Nanobody substitutions against a SCAF11-like protein

The target is the SCAF11-like C-terminal domain-containing protein from Dendroctonus ponderosae.

Target sequence: MFNADVFTLVQFELELVRIELAIDARISLKTSLYFLKKLNRQERVVEEVKLVLKPFYNKKKITKDEYKDIMRRAVPKICHNKSGEINPHKIRQLVEAYVKKVKHSKKVTSSSSLPQK

Starting nanobody, numbered sequentially along the chain: QVQLVESGGGLVQTGDSLRLSCAASGRTISNDSLGWFRQAPGKERELVAAIGINRRTIYYADFAKGRFTISRDNAKNMLYLRMSSLKPEDTAVYYCAALYIYDRGSDDDAELYWGQGTQVTVSS

Here is the predicted structure of the unmutated complex.
């Protein structure tokens, strides 16, 4: 692998989708259409959250552990939203709120010793 | 409109391996969620394995774990299923399936496409 951190995050993202899919499978989702729709939805949610979150990680505004924590909180919340809608603007708002919460708690482990300039 | 054609089925012995292929034509399936399903006589069609648009999100039914491997090649517009350690209970018609969702905000605009199936028969 060219970059261990990128590889690790890809494996983490794939595992989140598998966990959500396994939960649905245990509740006896039998129709082939429903199962493939759930897989597609879960992948879209992870990808939308990643689109918002990855720039913060790449700019070192959040650490790898913070990236994972935000993903663990945001993905299930969006996947289990009662409306069923996947809205990129609402996802961005939710994810950015989680990033602000992490920064407000003053957990800046990756950048605490470096100037921001 | 997509057409899916499975191949690679046949009559094999218990313990053998087979590789199923699914060739798509009419459009690219790189943005489809894909799956292999099987149907034995008198039974409902069941999921064997599914692979997501991200190509690496993979799910296996419990009976397939450790024995079957699903993969996709978007450049060739192909879906594959490598089956090993085959058992008589794996005897079924195996179907390739592709799901495309037009509206990313809703799952209601979905198209599900099936191949014609390929027979796998595993003798004891």

All structures and binding outcomes here are computed predictions, and none comes from an experiment.

Round 1. How does changing the nanobody's serine 33 to lysine and leucine 34 to tyrosine affect binding?

Prediction: The variant probably underperforms the starting design. In CDR1, Ser33 hydrogen-bonds to target Asn40, while Leu34 only grazes target Leu36. The variant cannot be placed reliably, but a long lysine may be unable to reproduce serine's short-range bond.

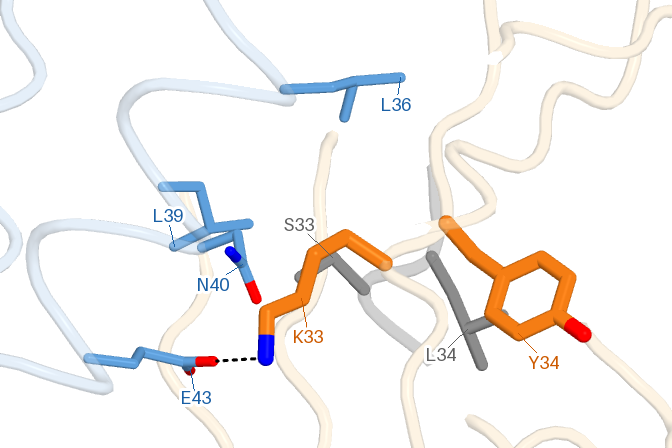
Serine 33 to lysine and leucine 34 to tyrosine near target Leu36 and Asn40, with old side chains gray, new ones orange and target residues blue. Here and below, any dashes link polar atoms that lie close in one sampled model; the text follows the consensus of the predictions, so the two can differ.

Round 2. Does changing leucine 99 to tyrosine and aspartate 107 to asparagine improve binding, or is it a liability?

Prediction: Neither; the pair is computed to be neutral and is not kept. In CDR3, Leu99 rests against target Leu36 and Lys37, and Asp107 forms a salt bridge with target Arg44. Asparagine removes that charge, and with no dependable model, the tolerance is unexplained.

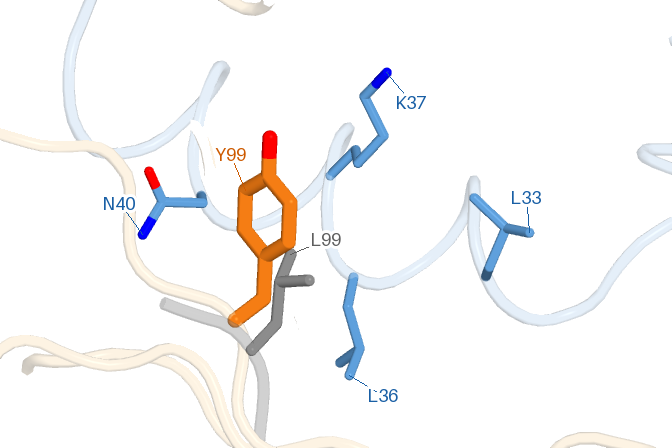
Leucine 99 to tyrosine beside target Leu36 and Lys37.

Round 3. What is the outcome of changing alanine 50 to phenylalanine and tyrosine 59 to tryptophan?

Prediction: No meaningful shift is expected, so the starting design stays. Both original CDR2 residues lie against target Phe35. The new contacts are uncertain, though this hydrophobic patch may accept larger rings without rewarding them.

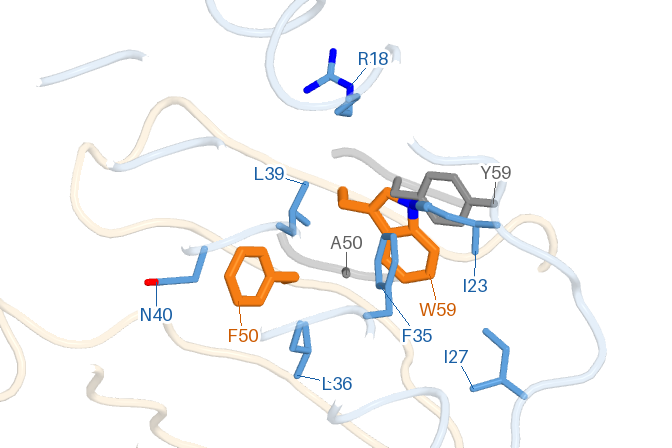
Alanine 50 to phenylalanine and tyrosine 59 to tryptophan around target Phe35 and Leu39.

Round 4. Would changing serine 33 to glutamate and tyrosine 59 to arginine be worthwhile?

Prediction: No, modelled binding declines. Charged residues replace both the hydroxyl that bonds to target Asn40 and the ring that covers target Leu21 and Phe35. Either could be responsible, and no trustworthy structure separates them.

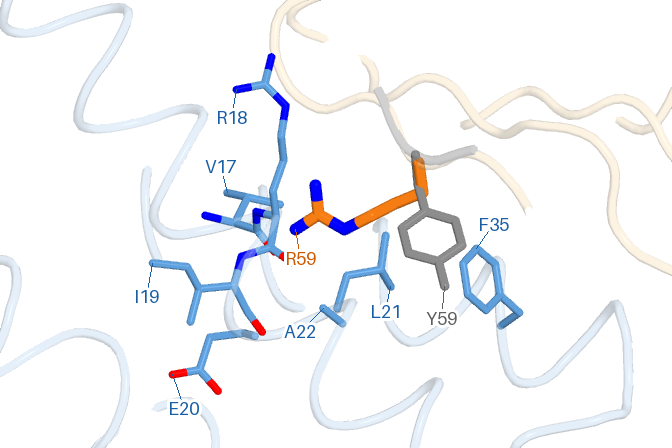
Tyrosine 59 to arginine, overlaid on the earlier pose, near target Leu21 and Phe35.

Round 5. Is changing arginine 104 to serine and aspartate 107 to serine likely to gain or lose affinity?

Prediction: The variant is expected to lose affinity. Arg104 makes a backbone hydrogen bond to target Arg44, while Asp107 pairs with that arginine's charge and touches target Lys37. Short, neutral serines may hold this basic stretch less well, although their placement is unresolved.

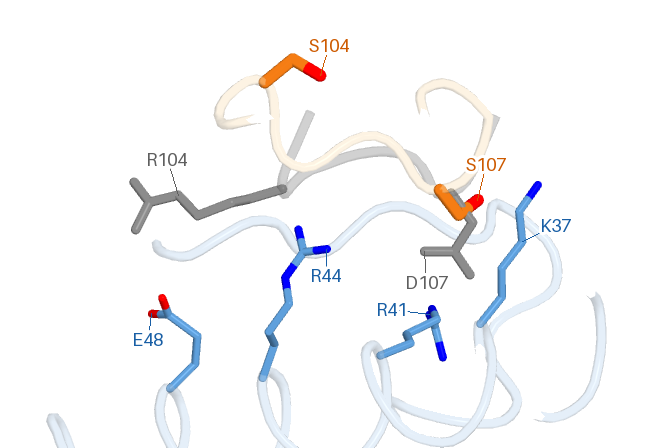
Arginine 104 and aspartate 107, each changed to serine, near target Lys37 and Arg44.

Round 6. What happens to affinity on changing serine 33 to alanine and glycine 52 to aspartate?

Prediction: Computed affinity decreases. Alanine has no hydroxyl to offer target Asn40. Gly52 in CDR2 brushes target Leu39 and Glu43, so aspartate could crowd the helix or repel the glutamate. No firm model confirms either reason.

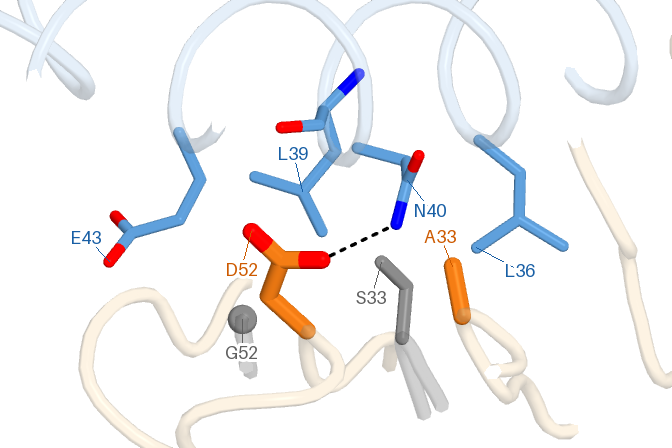
Serine 33 to alanine and glycine 52 to aspartate beside target Asn40 and Glu43.

Round 7. How does the nanobody fare with leucine 34 changed to arginine and tyrosine 59 to glutamate?

Prediction: It probably falls behind the best design so far. Its pose is uncertain, but glutamate seems a poor substitute for a ring against target Leu21 and Phe35. Leu34 hardly reaches the target, so arginine there might instead disturb the nanobody's fold.

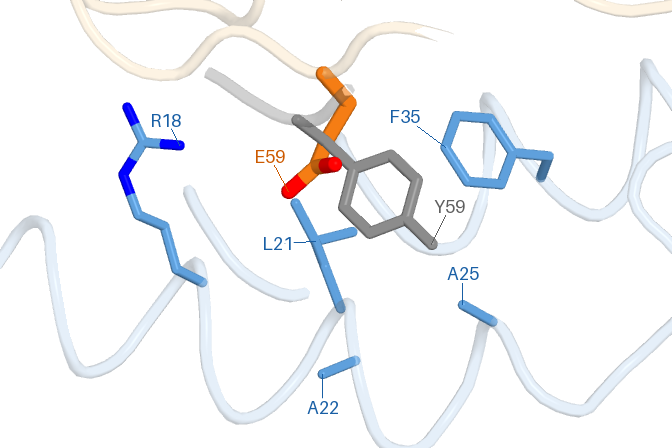
Tyrosine 59 to glutamate near target Leu21 and Phe35.

Round 8. Does changing glycine 52 to glutamate and leucine 112 to isoleucine help or hurt?

Prediction: The pair is a predicted liability. An acid again replaces the glycine near target Glu43, while isoleucine reshapes a CDR3 side chain that rests on target Leu33. Crowding or repulsion at position 52 is plausible, but the new geometry is unknown.

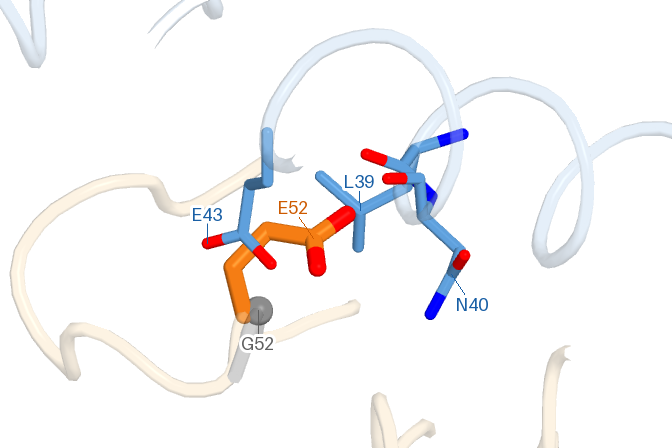
Glycine 52 to glutamate, overlaid on the earlier pose, near target Leu39 and Glu43.

Round 9. What comes of changing glycine 35 to methionine and isoleucine 53 to glutamate?

Prediction: A reduction in modelled binding. Gly35 lightly touches target Leu36, and the backbone of Ile53 bonds to target Glu43. No clear pose emerges; methionine may lack room, or the two glutamates may repel.

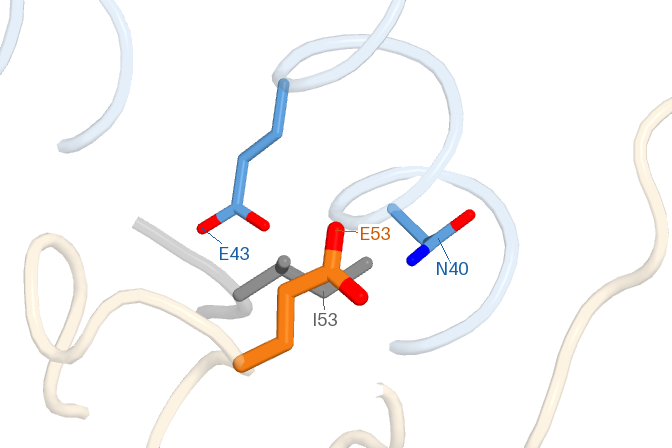
Isoleucine 53 to glutamate beside target Asn40 and Glu43.

Round 10. Would the substitutions aspartate 32 to tyrosine and arginine 104 to asparagine be worth keeping?

Prediction: Yes, predicted binding improves greatly, and both are carried forward. Asp32 has no steady partner, and Tyr32 only grazes target Asn40. Position 104 trades its backbone bond to target Arg44 for faint contact with target Ser83 and Glu85.

The pose also shifts. Nanobody Asn31 and Ser33 gain hydrogen bonds to target Asn40, and Phe37 reaches target Leu29, while Ile101 and Asp107 lose packing against target Asn40 and Lys37, respectively. The benefit may come from this resettling, and neither substitution can be credited alone.

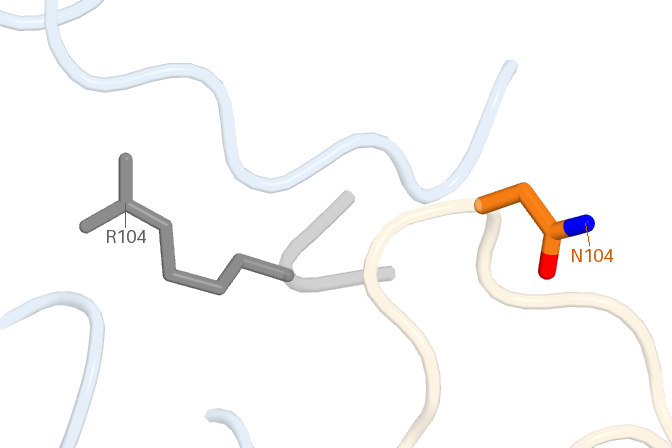
Arginine 104 to asparagine, with the old binder overlaid on the new pose.

Round 11. Should affinity rise or fall on changing leucine 99 to valine and aspartate 103 to asparagine?

Prediction: Likely neither; computed affinity holds, and the pair is not adopted. Valine preserves leucine's contacts with target Leu36, Lys37 and Asn40. Asn103 replaces a salt bridge to target Arg44 with a hydrogen bond, keeps the backbone bond to target Ile86 and adds packing there. Gains and losses may cancel.

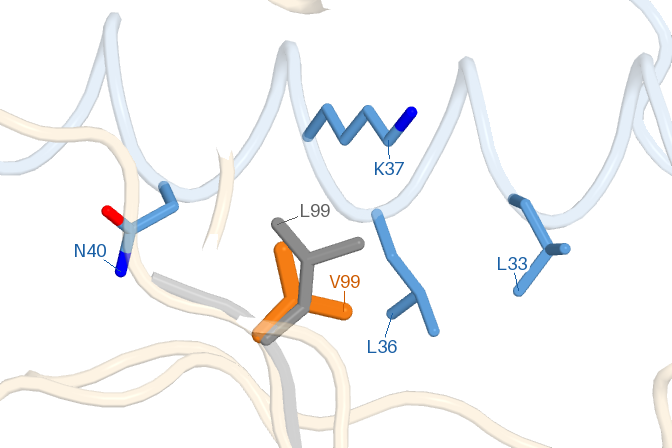
Leucine 99 to valine near target Leu36, Lys37 and Asn40.

Round 12. How does affinity respond to changing asparagine 31 to tryptophan and isoleucine 53 to serine?

Prediction: Modelled affinity drops sharply. Trp31 retains the backbone bond to target Asn40. Ser53 adds a hydrogen bond to target Glu43 but gives up isoleucine's packing against target Glu43 and Arg44. Nanobody Phe37, Leu47 and Ala110 also lose contacts, suggesting that the new bond cannot repay a looser fit.

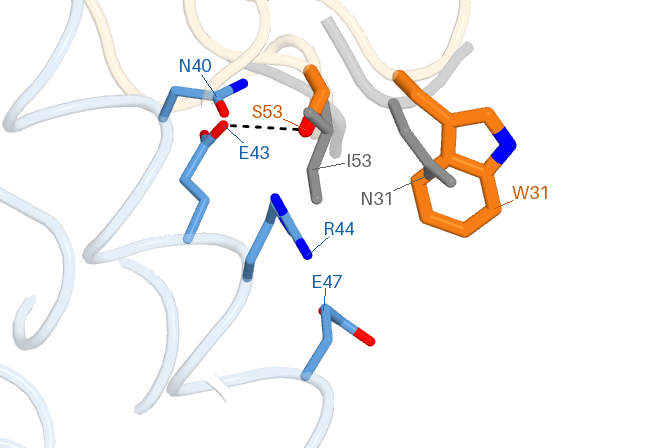
Asparagine 31 to tryptophan and isoleucine 53 to serine near target Asn40, Glu43 and Arg44.

Round 13. How does changing leucine 99 to aspartate and tyrosine 100 to arginine compare with the best design so far?

Prediction: It probably performs far worse. Leu99 lies against target Leu36 and Lys37, while Tyr100 both packs and hydrogen-bonds with target Arg44. The variant has no reliable structure, but burying an acid and bringing two arginines together could each be costly.

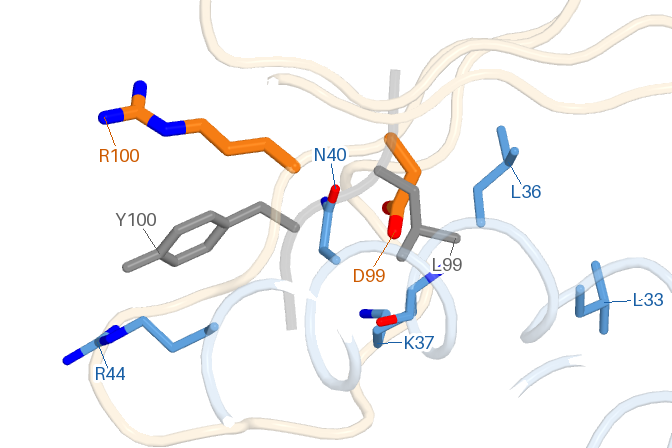
Leucine 99 to aspartate and tyrosine 100 to arginine near target Leu36 and Arg44.

Round 14. Is changing tyrosine 59 to aspartate and alanine 110 to leucine an asset or a liability?

Prediction: It is computed to be a large liability. Asp59 still touches target Phe35 but loses target Leu21, while Leu110 keeps alanine's contact with target Lys37. Nanobody Glu44 also lets go of target Leu29. Replacing a ring with a charge on a hydrophobic patch is a plausible cause, consistent with rounds 4 and 7.

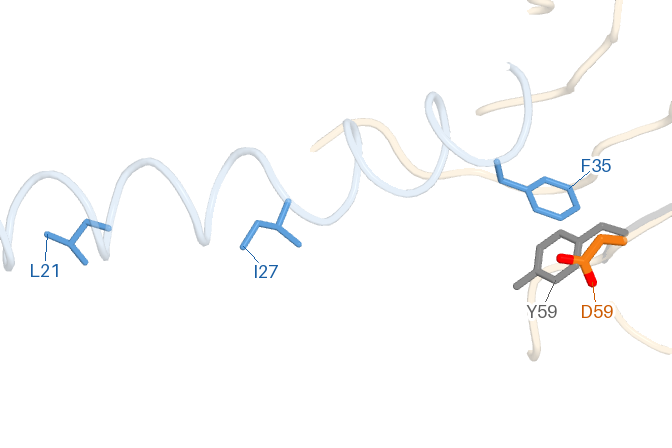
Tyrosine 59 to aspartate near target Leu21, Ile27 and Phe35.

Round 15. What results from changing threonine 57 to lysine and aspartate 107 to histidine?

Prediction: An improvement in expected binding, and both are carried forward. Thr57 touches target Val17 and Leu39 and bonds to target Glu43. Lys57 instead lies along target Leu14 and Val17 and hydrogen-bonds to their backbones, a role suited to its long chain and amine tip.

Asp107 offers a backbone bond to target Lys37, whereas His107 nestles against target Arg41, His80 and Gly84, bonding to Arg41 and the backbone of target Asn81. Nanobody Glu46 also gains a salt bridge with target Arg26. Either substitution could drive the improvement.

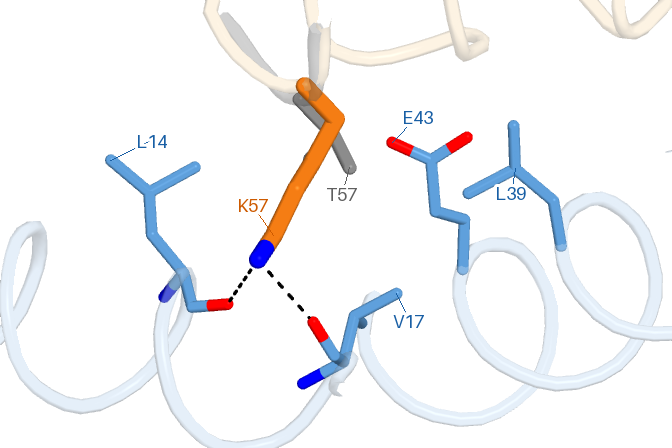
Threonine 57 to lysine among target Leu14, Val17, Leu39 and Glu43.

Round 16. Would changing tyrosine 32 to valine and glycine 52 to serine pay off?

Prediction: No, predicted binding declines steeply. Tyr32 only skims target Asn40, as Gly52 does target Leu39 and Glu43, and the variant cannot be placed with confidence. These light contacts do not explain the loss, though both residues may support loop shape.

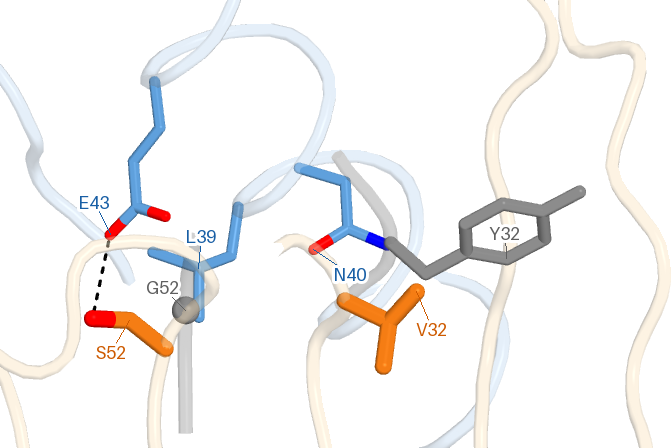
Tyrosine 32 to valine and glycine 52 to serine near target Leu39, Asn40 and Glu43.

Round 17. Is affinity likely to be gained or lost by changing asparagine 31 to serine and tyrosine 59 to phenylalanine?

Prediction: Probably neither; modelled affinity holds, and the pair is not kept. Ser31 maintains the backbone bond to target Asn40, and Phe59 covers target Phe35 and Leu39 just as tyrosine does. The tyrosine hydroxyl therefore seems dispensable.

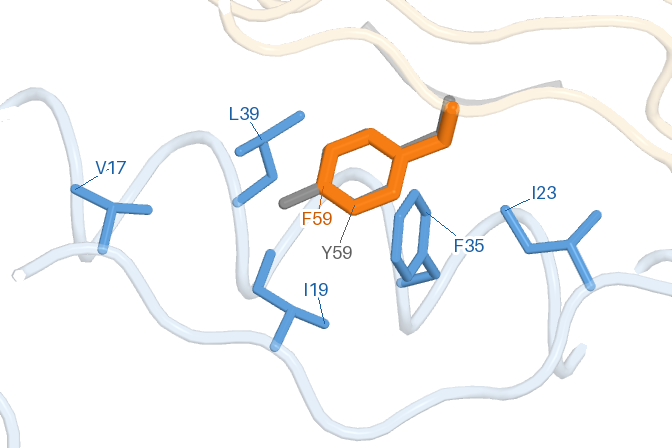
Tyrosine 59 to phenylalanine beside target Phe35 and Leu39.

Which design comes out best overall? It combines aspartate 32 to tyrosine, threonine 57 to lysine, arginine 104 to asparagine and aspartate 107 to histidine. It is predicted to bind far better than the start, with moderate confidence in the modelled interface.

Final sequence: QVQLVESGGGLVQTGDSLRLSCAASGRTISNYSLGWFRQAPGKERELVAAIGINRRKIYYADFAKGRFTISRDNAKNMLYLRMSSLKPEDTAVYYCAALYIYDNGSHDDAELYWGQGTQVTVSS

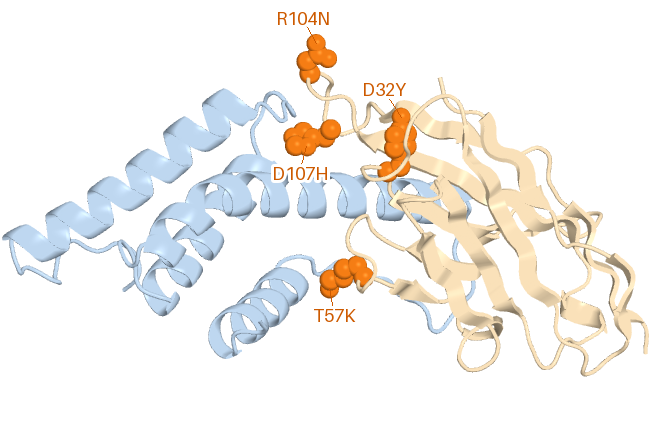
The final complex, with the target pale blue, the binder pale orange and side chains that differ from the start as orange spheres.

What does this target want from a binder? Since the substitutions come in pairs, preferences at single positions are inferences. Along the target helix from Leu29 to Arg44, the predictions favor hydrophobic packing at one end and hydrogen bonds at the other. Nanobody Phe37, Leu47, Leu112 and Trp114 supply packing, together with an aromatic ring at 59 and a hydrophobic residue at 99. Small, polar Ser33 meets target Asn40, while Ile53, Tyr100, Ile101 and Asp103 gather around target Arg44.

Beyond that helix, the predictions favor Lys57 with His107, which reach the target around Leu14 and His80, and Tyr32 with Asn104, which may act through the pose. They disfavor variants that put a charge at 59 or 99, add a side chain at Gly52, replace Ser33 or make Ile53 polar.